The target is a hemerythrin HHE cation binding domain-containing protein from Sediminibacterium.

Target sequence: MKRHIALQPLSREHHSGLLLAQLLRNDMPNYKGMPADTAGKIVYAKAYFQQTLLSHFEKEERIYEQCSGLTKELDTLLTEILAEHEALKQVFTQLDSVTTREDQLNEIGILLNDHIRKEEKQLFPMLEQYCDEALFEKFRLLL

Starting binder sequence: DRKRRFVLLIQAVLNVLKITGVSEKDYQAVKKTGEEFIKGKRYSLHDFLRATSSFRYEGDVTDKQIDLLVEFFEDLLEFQ

A model of the two together, with the target as the first chain:
Amino acid sequence: MKRHIALQPLSREHHSGLLLAQLLRNDMPNYKGMPADTAGKIVYAKAYFQQTLLSHFEKEERIYEQCSGLTKELDTLLTEILAEHEALKQVFTQLDSVTTREDQLNEIGILLNDHIRKEEKQLFPMLEQYCDEALFEKFRLLL
Amino acid sequence: DRKRRFVLLIQAVLNVLKITGVSEKDYQAVKKTGEEFIKGKRYSLHDFLRATSSFRYEGDVTDKQIDLLVEFFEDLLEFQ
């Protein structure tokens, strides 16, 4: 099933987020062209967070705000998703090239992966179920 | 169909290579291998990822890692 056209830009942005999540995990191979050591991964992750992920979260949060009150089921899921945004913002902000350990990067990678998959597999289908076309047109303008 | 899906999966792999910054030589080697798999009707992402791992990654890649990469690229194709 094809994603609603209003959500497609967010789904495409999830590709680079999933790649970052994979790079932070300690059980994945080292990509040619990407940092292989913990310090290099931290530099990359901090740059990605500032340049891409924050803006991505802000776009999502603008859309999610418009969905408040549509159903109790959706409100519950949105509350979880927004709490995950805050947790992710906090852990990325706390990355430090001296003190952050490899196992902490691995946990962040898992957290980011699971968050994106929750959006794609649970939230976005629910938005497609409960949002009407007028609301999706509003989403398109806010992105 | 299996061929169409496999072509899209190869495109996803090549797009990731642009992001990760592999050399042009390694990029072309992966692309050429994809063309050979299509010509041979070998529509297995698992086998393709294994065959191209030395162009995409430093060091050895385990079977478990190949399985995780299959899942990753299938997600990329699904999330659009």
């Amino acid at each position: 099933m094809k994603r609603h056209i209003a959500l497609q830009p967010l789904s495409r942005e999830h590709h680079s987020g999933l790649l970052l999540a994979q790079l932070l995990r300690n059980d994945m191979p080292n990509y040619k062209g990407m940092p292989a050591d913990t310090a290099g991964k931290i530099v990359y992750a901090k740059a990605y967070f500032q340049q891409t992920l924050l803006s991505h979260f802000e776009k999502e949060e603008r859309i999610y705000e418009q969905c408040s009150g549509l159903t109790k089921e959706l409100d519950t899921l949105l509350t979880e998703i927004l709490a995950e945004h805050e947790a992710l913002k906090q852990v990325f902000t706390q990355l430090d090239s001296v003190t952050t350990r490899e196992d902490q990067l691995n946990e962040i990678g898992i957290l980011l992966n699971d968050h994106i998959r929750k959006e794609e597999k649970q939230l976005f289908p629910m938005l497609e179920q409960y949002c009407d076309e007028a609301l999706f047109e509003k989403f398109r303008l806010l992105l | 169909d299996r061929k169409r899906r496999f072509v899209l999966l190869i495109q996803a792999v090549l797009n990731v290579l642009k992001i990760t910054g592999v050399s042009e030589k390694d990029y072309q080697a992966v692309k050429k291998t994809g063309e050979e798999f299509i010509k041979g009707k070998r529509y297995s992402l698992h086998d393709f990822l294994r065959a191209t791992s030395s162009f995409r990654y430093e060091g050895d890649v385990t079977d478990k890692q190949i399985d995780l990469l299959v899942e990753f690229f299938e997600d990329l194709l699904e999330f659009q």

Every structure and outcome here came from computer prediction, with nothing measured in a lab.

## Candidate 1: positions 12 and 57

Tyrosine in place of the binder's Ala12 and phenylalanine in place of Tyr57 gave a better predicted binder. Alanine, in the first helix, had made no lasting contact, while the larger tyrosine reached the target's His15. Loop residue 57 lay against the target's Pro29, Asn30 and Tyr31 with or without its hydroxyl. Elsewhere, binder Val16 picked up target Tyr31, and binder Leu76 lost target Leu18.

The new ring against His15 plausibly helped, though neither substitution was tested alone. Both entered the working design.

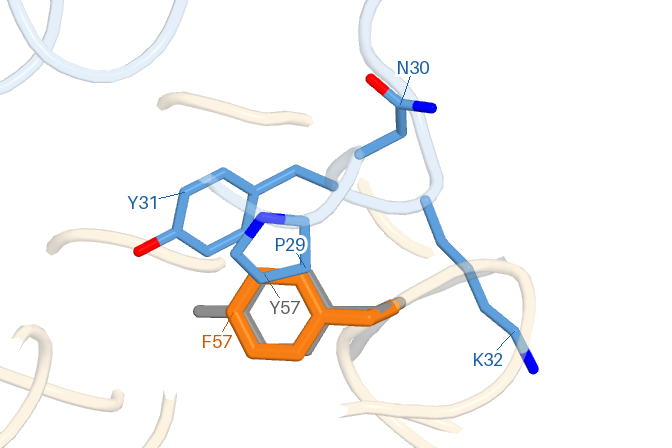
Phenylalanine (orange) in place of Tyr57 (gray), with the target's Pro29, Asn30, Tyr31 and Lys32 in blue. The close-ups each come from a single predicted structure, whose polar contacts are dashed; the text goes by what most predictions agree on, which may be fewer bonds.

## Candidate 2: positions 19 and 72

Valine in place of Ile19, together with asparagine in place of Phe72, was predicted to impair binding severely. Valine kept the first helix's contact with the target's Leu19 and added Met34. In the fourth helix, Phe72 had rested on the target's Leu18 and Leu19, whereas asparagine only grazed its surroundings.

The whole binder shifted. Its Tyr12 left the target's His15 for Leu19 and Gln22, and its Val22 and Asp26 both lost the target's Lys32. A small polar amide is a poor cover for leucines, so losing the ring is the likelier cause, although the pair was not separated. Neither substitution was kept.

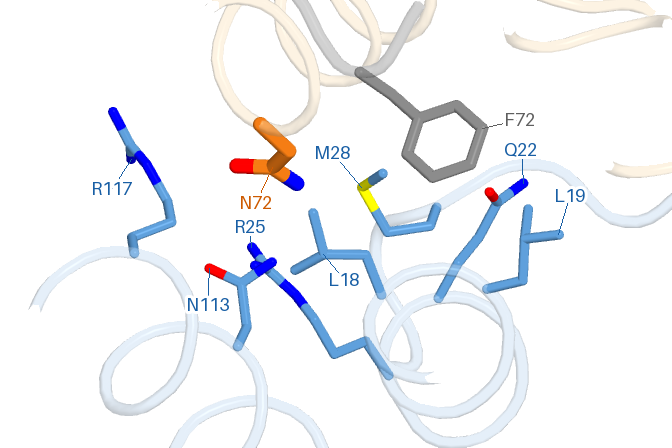
Asparagine in place of Phe72, with target residues including Leu18, Leu19 and Gln22.

## Candidate 3: positions 56 and 73

With asparagine in place of Arg56 and valine in place of Phe73, predicted binding stayed about level. Residue 56, in the third helix, kept its hydrogen bond to the target's Lys32, which joins backbone to backbone and needs no particular side chain. Phe73 had only brushed the target's Tyr31, so valine gave up little by losing touch. The working design stood.

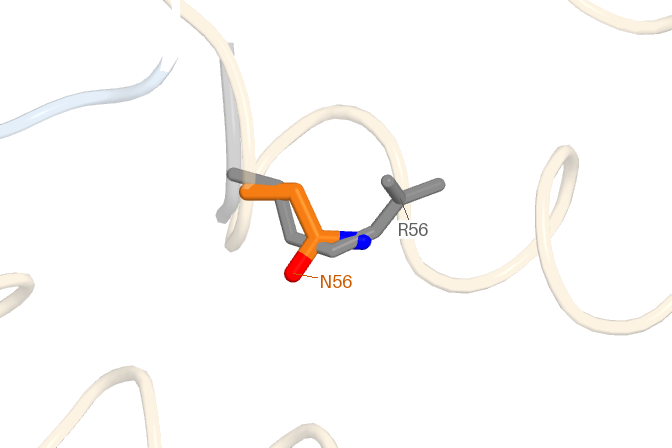
Asparagine in place of Arg56, with no target residue near enough to be drawn.

## Candidate 4: positions 20 and 75

Isoleucine in place of Thr20 and glutamine in place of Asp75 made no real difference to predicted binding. Isoleucine kept the first helix against the target's Leu19, Tyr31 and Met34 and also reached Leu23 and Gly33. In the fourth helix, glutamine traded a salt bridge with the target's Arg117 for a hydrogen bond and leaned on Leu18. Gains and losses may have cancelled, or both may have been small. The pair was dropped.

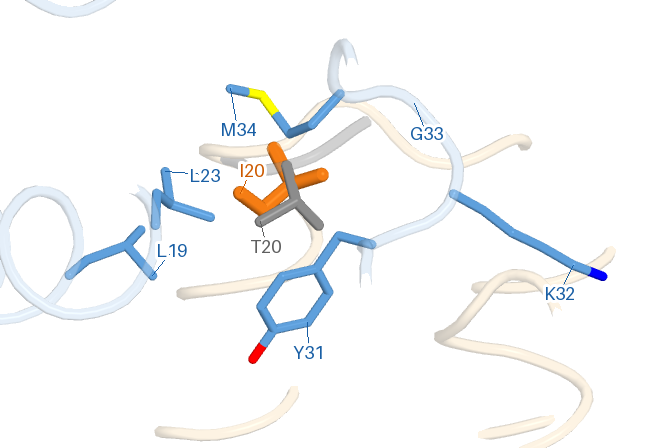
Isoleucine in place of Thr20, with target residues including Leu19, Leu23, Tyr31 and Met34.

## Candidate 5: position 71

Alanine in place of Glu71 was neither a better nor a poorer predicted binder. This fourth-helix glutamate had been at the edge of contact with the target's Arg117, and alanine made no steady contact. Despite their opposite charges, the glutamate and arginine apparently contributed little as a pair. Glu71 stayed.

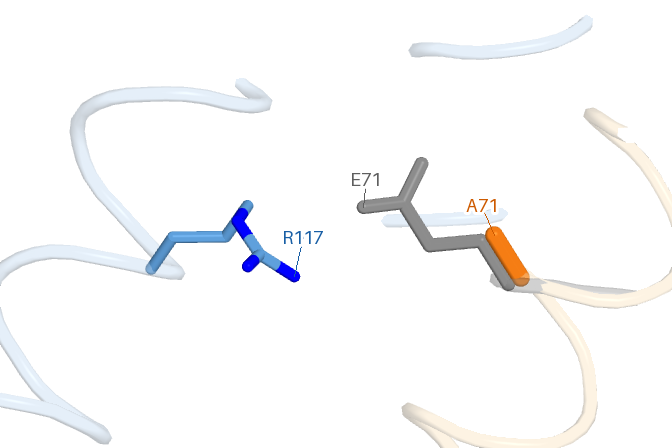
Alanine in place of Glu71, beside the target's Arg117.

## Candidate 6: positions 58 and 79

Aspartate in place of Glu58 and methionine in place of Phe79 made a poorer predicted binder. At loop position 58, the backbone hydrogen bond to the target's Asn30 and the contact with Lys32 both survived. Near the binder's end, methionine preserved a backbone hydrogen bond to the target's His15 and contacts with Leu18 and Glu120, but lost Lys121.

A flexible methionine may fill this spot less well than a broad ring, though the shorter acid at 58 could share the blame. Both were discarded.

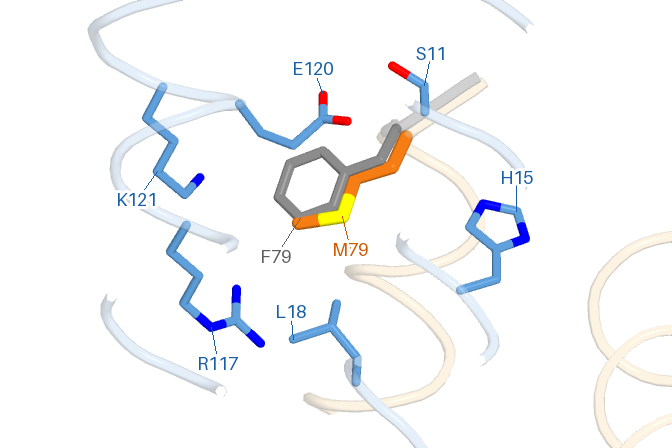
Methionine in place of Phe79, with target residues including His15, Leu18, Glu120 and Lys121.

## Candidate 7: positions 22 and 55

Predicted binding held steady with leucine in place of both Val22 and Phe55. Loop residue 22 sat against the target's Lys32 before and after, while residue 55, in the third helix, only skimmed that lysine. Each substitution exchanged one nonpolar group for another without finding a new partner, and neither was adopted.

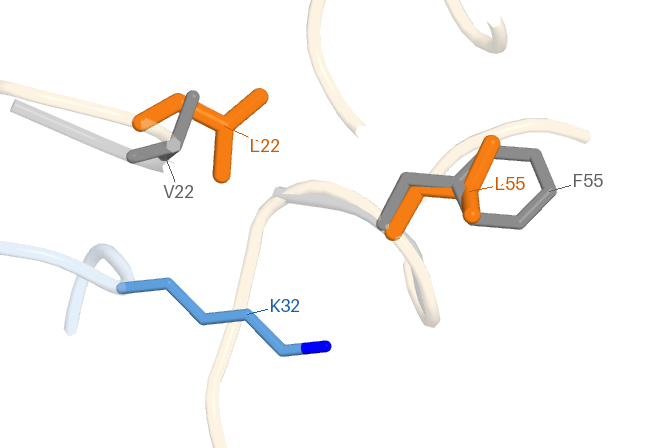
Leucines in place of Val22 and Phe55, near the target's Lys32.

## Candidate 8: position 55

Isoleucine in place of Phe55 left predicted binding essentially unchanged. Like the ring, the branched side chain made only glancing contact with the target's Lys32, suggesting that its shape mattered little. The working design kept phenylalanine.

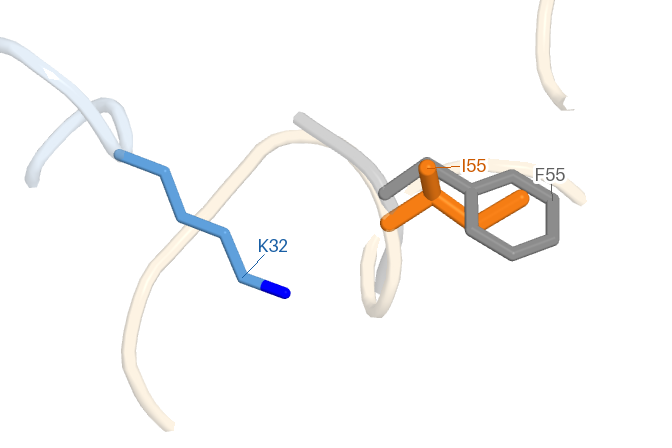
Isoleucine in place of Phe55, near the target's Lys32.

## Candidate 9: position 22

Glutamine in place of Val22 was predicted to bind about as well as the working design. It too lay against the target's Lys32. Lysine has a hydrocarbon stem and a charged tip, which may explain why both nonpolar and polar neighbors were tolerated. Valine remained.

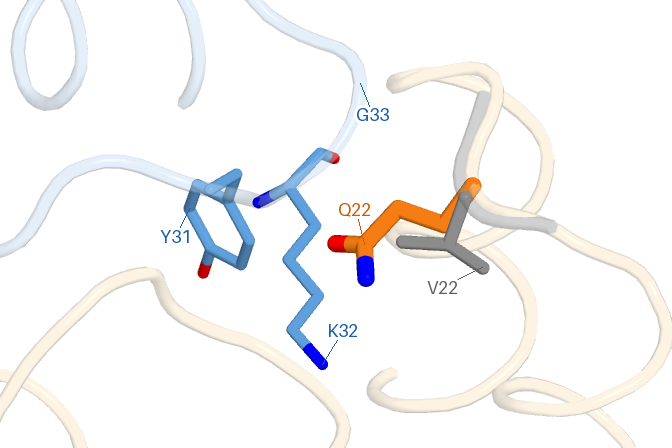
Glutamine in place of Val22, with the target's Tyr31, Lys32 and Gly33.

## Candidate 10: position 56

Isoleucine in place of Arg56 was predicted to improve binding. The backbone hydrogen bond to the target's Lys32 persisted, and the new side chain settled against the target's Tyr31. Binder Leu69 also gained contact with target Pro29.

A compact hydrophobic group suits the face of an aromatic ring. Asparagine, in candidate 3, had also removed the positive charge and come with the Leu69 contact, yet that candidate gained nothing. The packing against Tyr31 is therefore the likelier explanation. Ile56 joined Tyr12 and Phe57 in the working design.

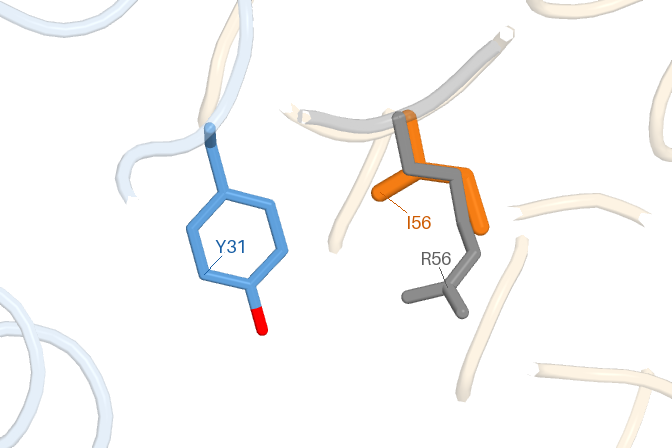
Isoleucine in place of Arg56, beside the target's Tyr31.

## Candidate 11: positions 55 and 65

The candidate with methionine in place of Phe55 and tryptophan in place of Gln65 was a poorer predicted binder. Methionine remained on the fringe of the target's Lys32. In the fourth helix, Gln65 had touched the target's Pro29, while tryptophan spread across Asp27, Met28 and Pro29 and hydrogen bonded to the Asp27 backbone.

These richer contacts do not explain the decline. Earlier tolerance at 55 casts suspicion on the bulky tryptophan, but it was not tested alone. Neither substitution was retained.

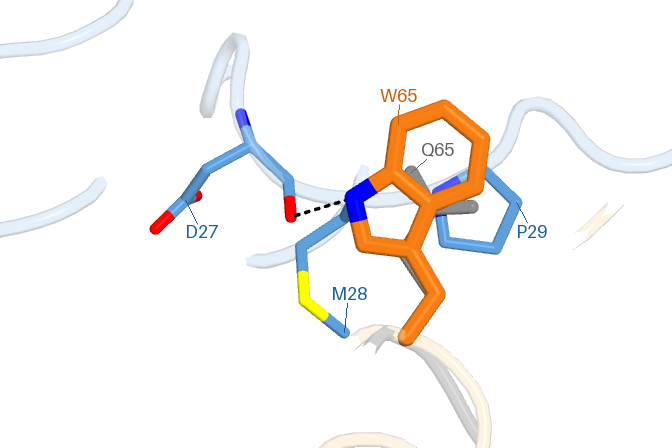
Tryptophan in place of Gln65, with the target's Asp27, Met28 and Pro29.

## Candidate 12: position 68

Glycine in place of Leu68 had no appreciable effect on predicted binding. Removing this fourth-helix side chain nearly erased its contact with the target's Met28. The binder's neighboring Leu69 still met that methionine, which may have made the leucine dispensable. Glycine, which generally destabilizes helices, offered no gain, and Leu68 stayed.

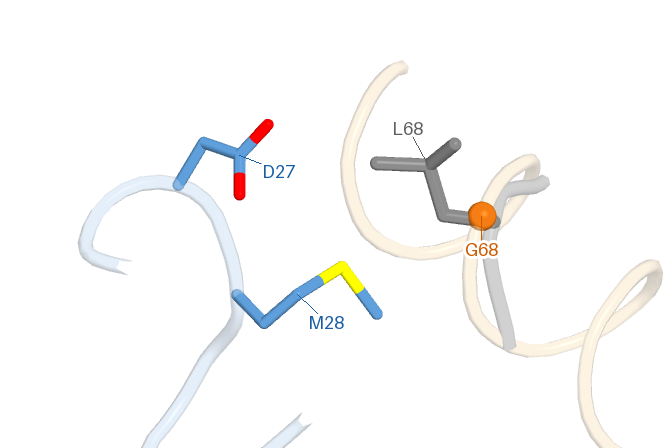
Glycine in place of Leu68, with the target's Asp27 and Met28.

## Candidate 13: position 19

Threonine in place of Ile19 gave a comparable predicted binder and was not carried forward. Smaller and more polar, but similarly branched, it still touched the target's Leu19. This tolerance strengthens the inference that candidate 2 suffered mainly from losing Phe72.

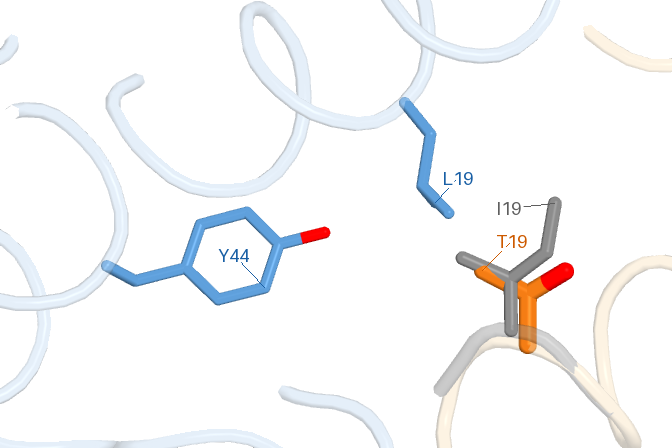
Threonine in place of Ile19, with the target's Leu19 and Tyr44.

## Candidate 14: position 55

Leucine in place of Phe55, this time alone, did not noticeably alter predicted binding. Its contact with the target's Lys32 was again marginal. Binder Thr20 lost target Leu19, and binder Asp26 lost its salt bridge to Lys32, so neither contact appeared essential. The working design was unchanged.

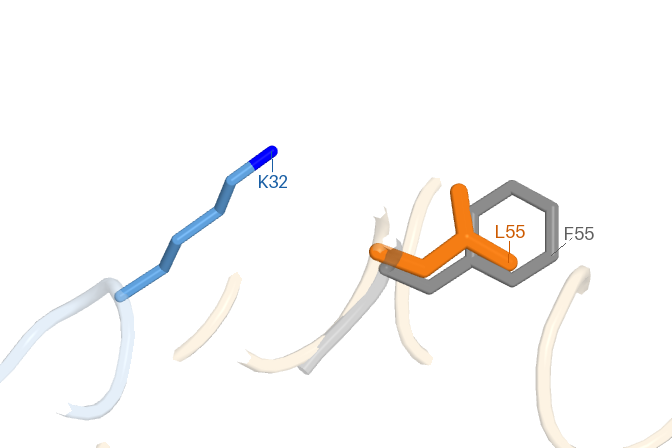
Leucine in place of Phe55, near the target's Lys32.

## Candidate 15: position 22

On its own, leucine in place of Val22 also left predicted binding where it was. The longer side chain kept the contact with the target's Lys32, and binder Leu17 came to touch target Tyr31. Evidently not every added contact with that ring helped. Val22 was retained.

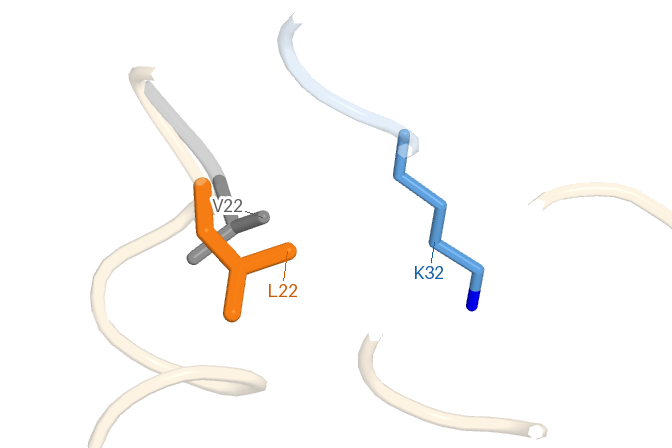
Leucine in place of Val22, beside the target's Lys32.

## Candidate 16: positions 22 and 68

Combining leucine in place of Val22 with glycine in place of Leu68 produced no clear change in predicted binding. As before, leucine met the target's Lys32 and glycine scarcely reached Met28. Binder Leu17 gained target Tyr31, while binder Thr20 lost target Leu19. Neutral separately and together, both substitutions were left out.

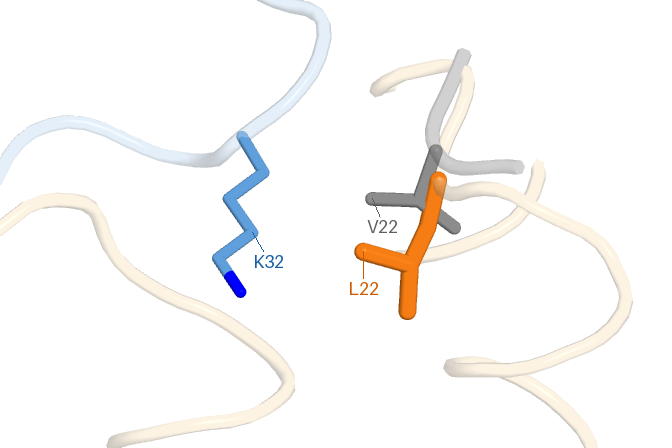
Leucine in place of Val22, shown with the target's Lys32.

## Candidate 17: position 53

Alanine in place of Ser53 was predicted neither to improve nor to impair binding. Neither residue made lasting contact with the target from this spot in the third helix, so the lost hydroxyl had no regular partner there. Serine stayed.

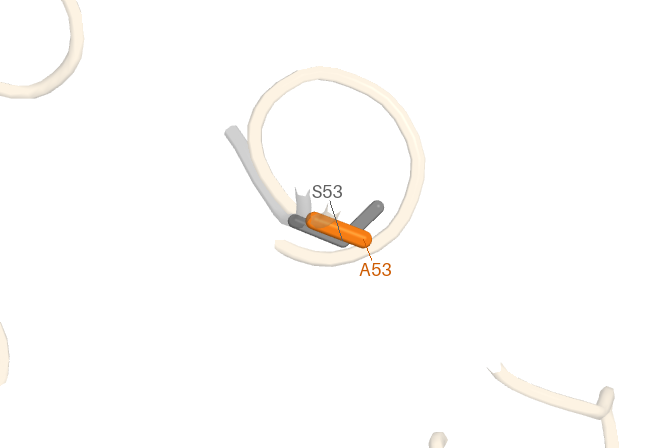
Alanine in place of Ser53, with no target residue close enough to show.

## Candidate 18: positions 58 and 78

With leucine in place of both Glu58 and Glu78, predicted binding was much the same. Leu58 maintained the backbone hydrogen bond to the target's Asn30 and the contact with Lys32, although binder Val22 lost that lysine. In the fourth helix, Leu78 gave up a salt bridge to the target's Lys121. Neither negative charge seemed necessary, perhaps because water competes well for surface charges. The glutamates remained.

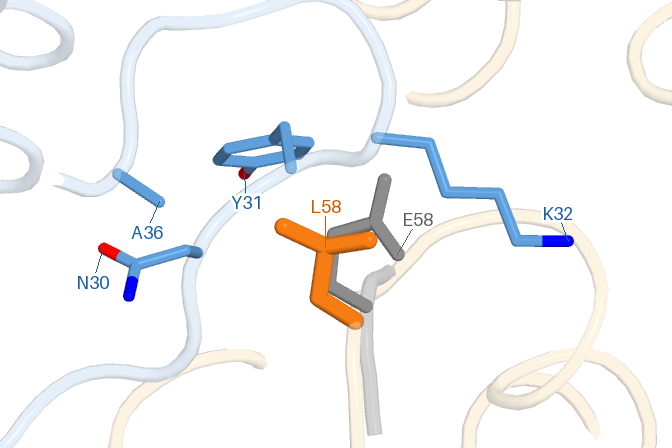
Leucine in place of Glu58, with the target's Asn30, Tyr31, Lys32 and Ala36.

## Candidate 19: position 55

Aspartate in place of Phe55 yielded a similar predicted binder and was not kept. Despite its negative charge, it only brushed the target's Lys32, and binder Val22 lost contact with that residue. Position 55 seemed too peripheral to exploit the lysine.

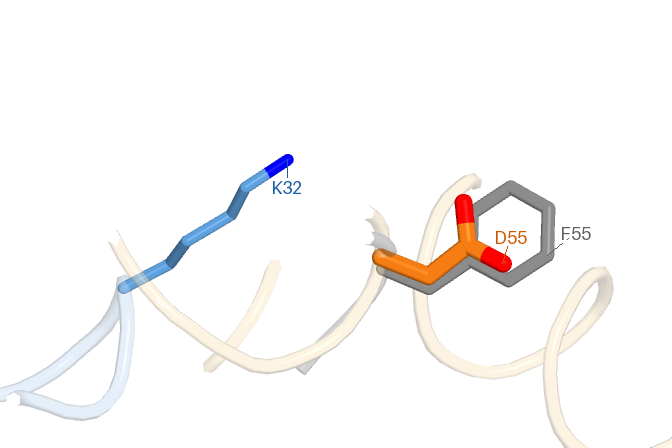
Aspartate in place of Phe55, near the target's Lys32.

## What the predictions favor

The best design was candidate 10, carrying Tyr12, Ile56 and Phe57. It was a better predicted binder than the starting design, and its interface was modelled with confidence.

Final binder sequence: DRKRRFVLLIQYVLNVLKITGVSEKDYQAVKKTGEEFIKGKRYSLHDFLRATSSFIFEGDVTDKQIDLLVEFFEDLLEFQ

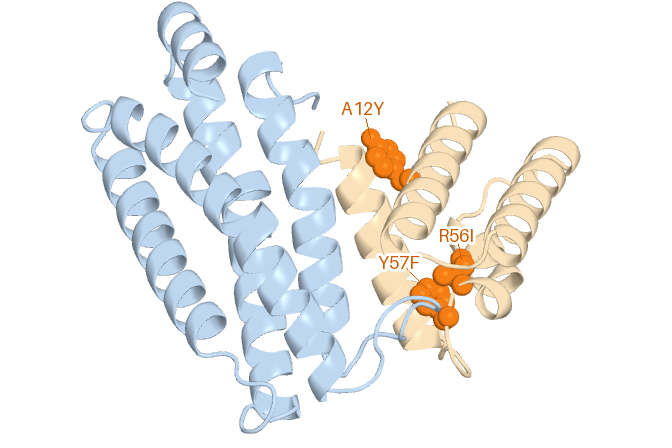
The final complex, with the target in pale blue, the binder in pale orange and the side chains that differ from the start as orange spheres.

On the target's helical surface, the predictions favor aromatic binder residues: Phe72 over Leu18 and Leu19, Phe79 against Leu18, Glu120 and Lys121, and Tyr12 against His15. Each preference rests on a paired substitution and is an inference.

Along the target's Pro29 to Lys32 loop, they favor preserving the backbone hydrogen bonds from binder positions 56 and 58, with a ring at 57 and a compact hydrophobic side chain at 56 to meet Tyr31. Isoleucine there was the only single substitution predicted to improve binding.

Binder positions 19, 22, 53, 55, 68 and 71 tolerated change, and individual salt bridges seemed to matter little. The predictions caution most against a small polar residue at 72, and more tentatively against methionine at 79 or tryptophan at 65, whose extra contacts came with poorer predicted binding.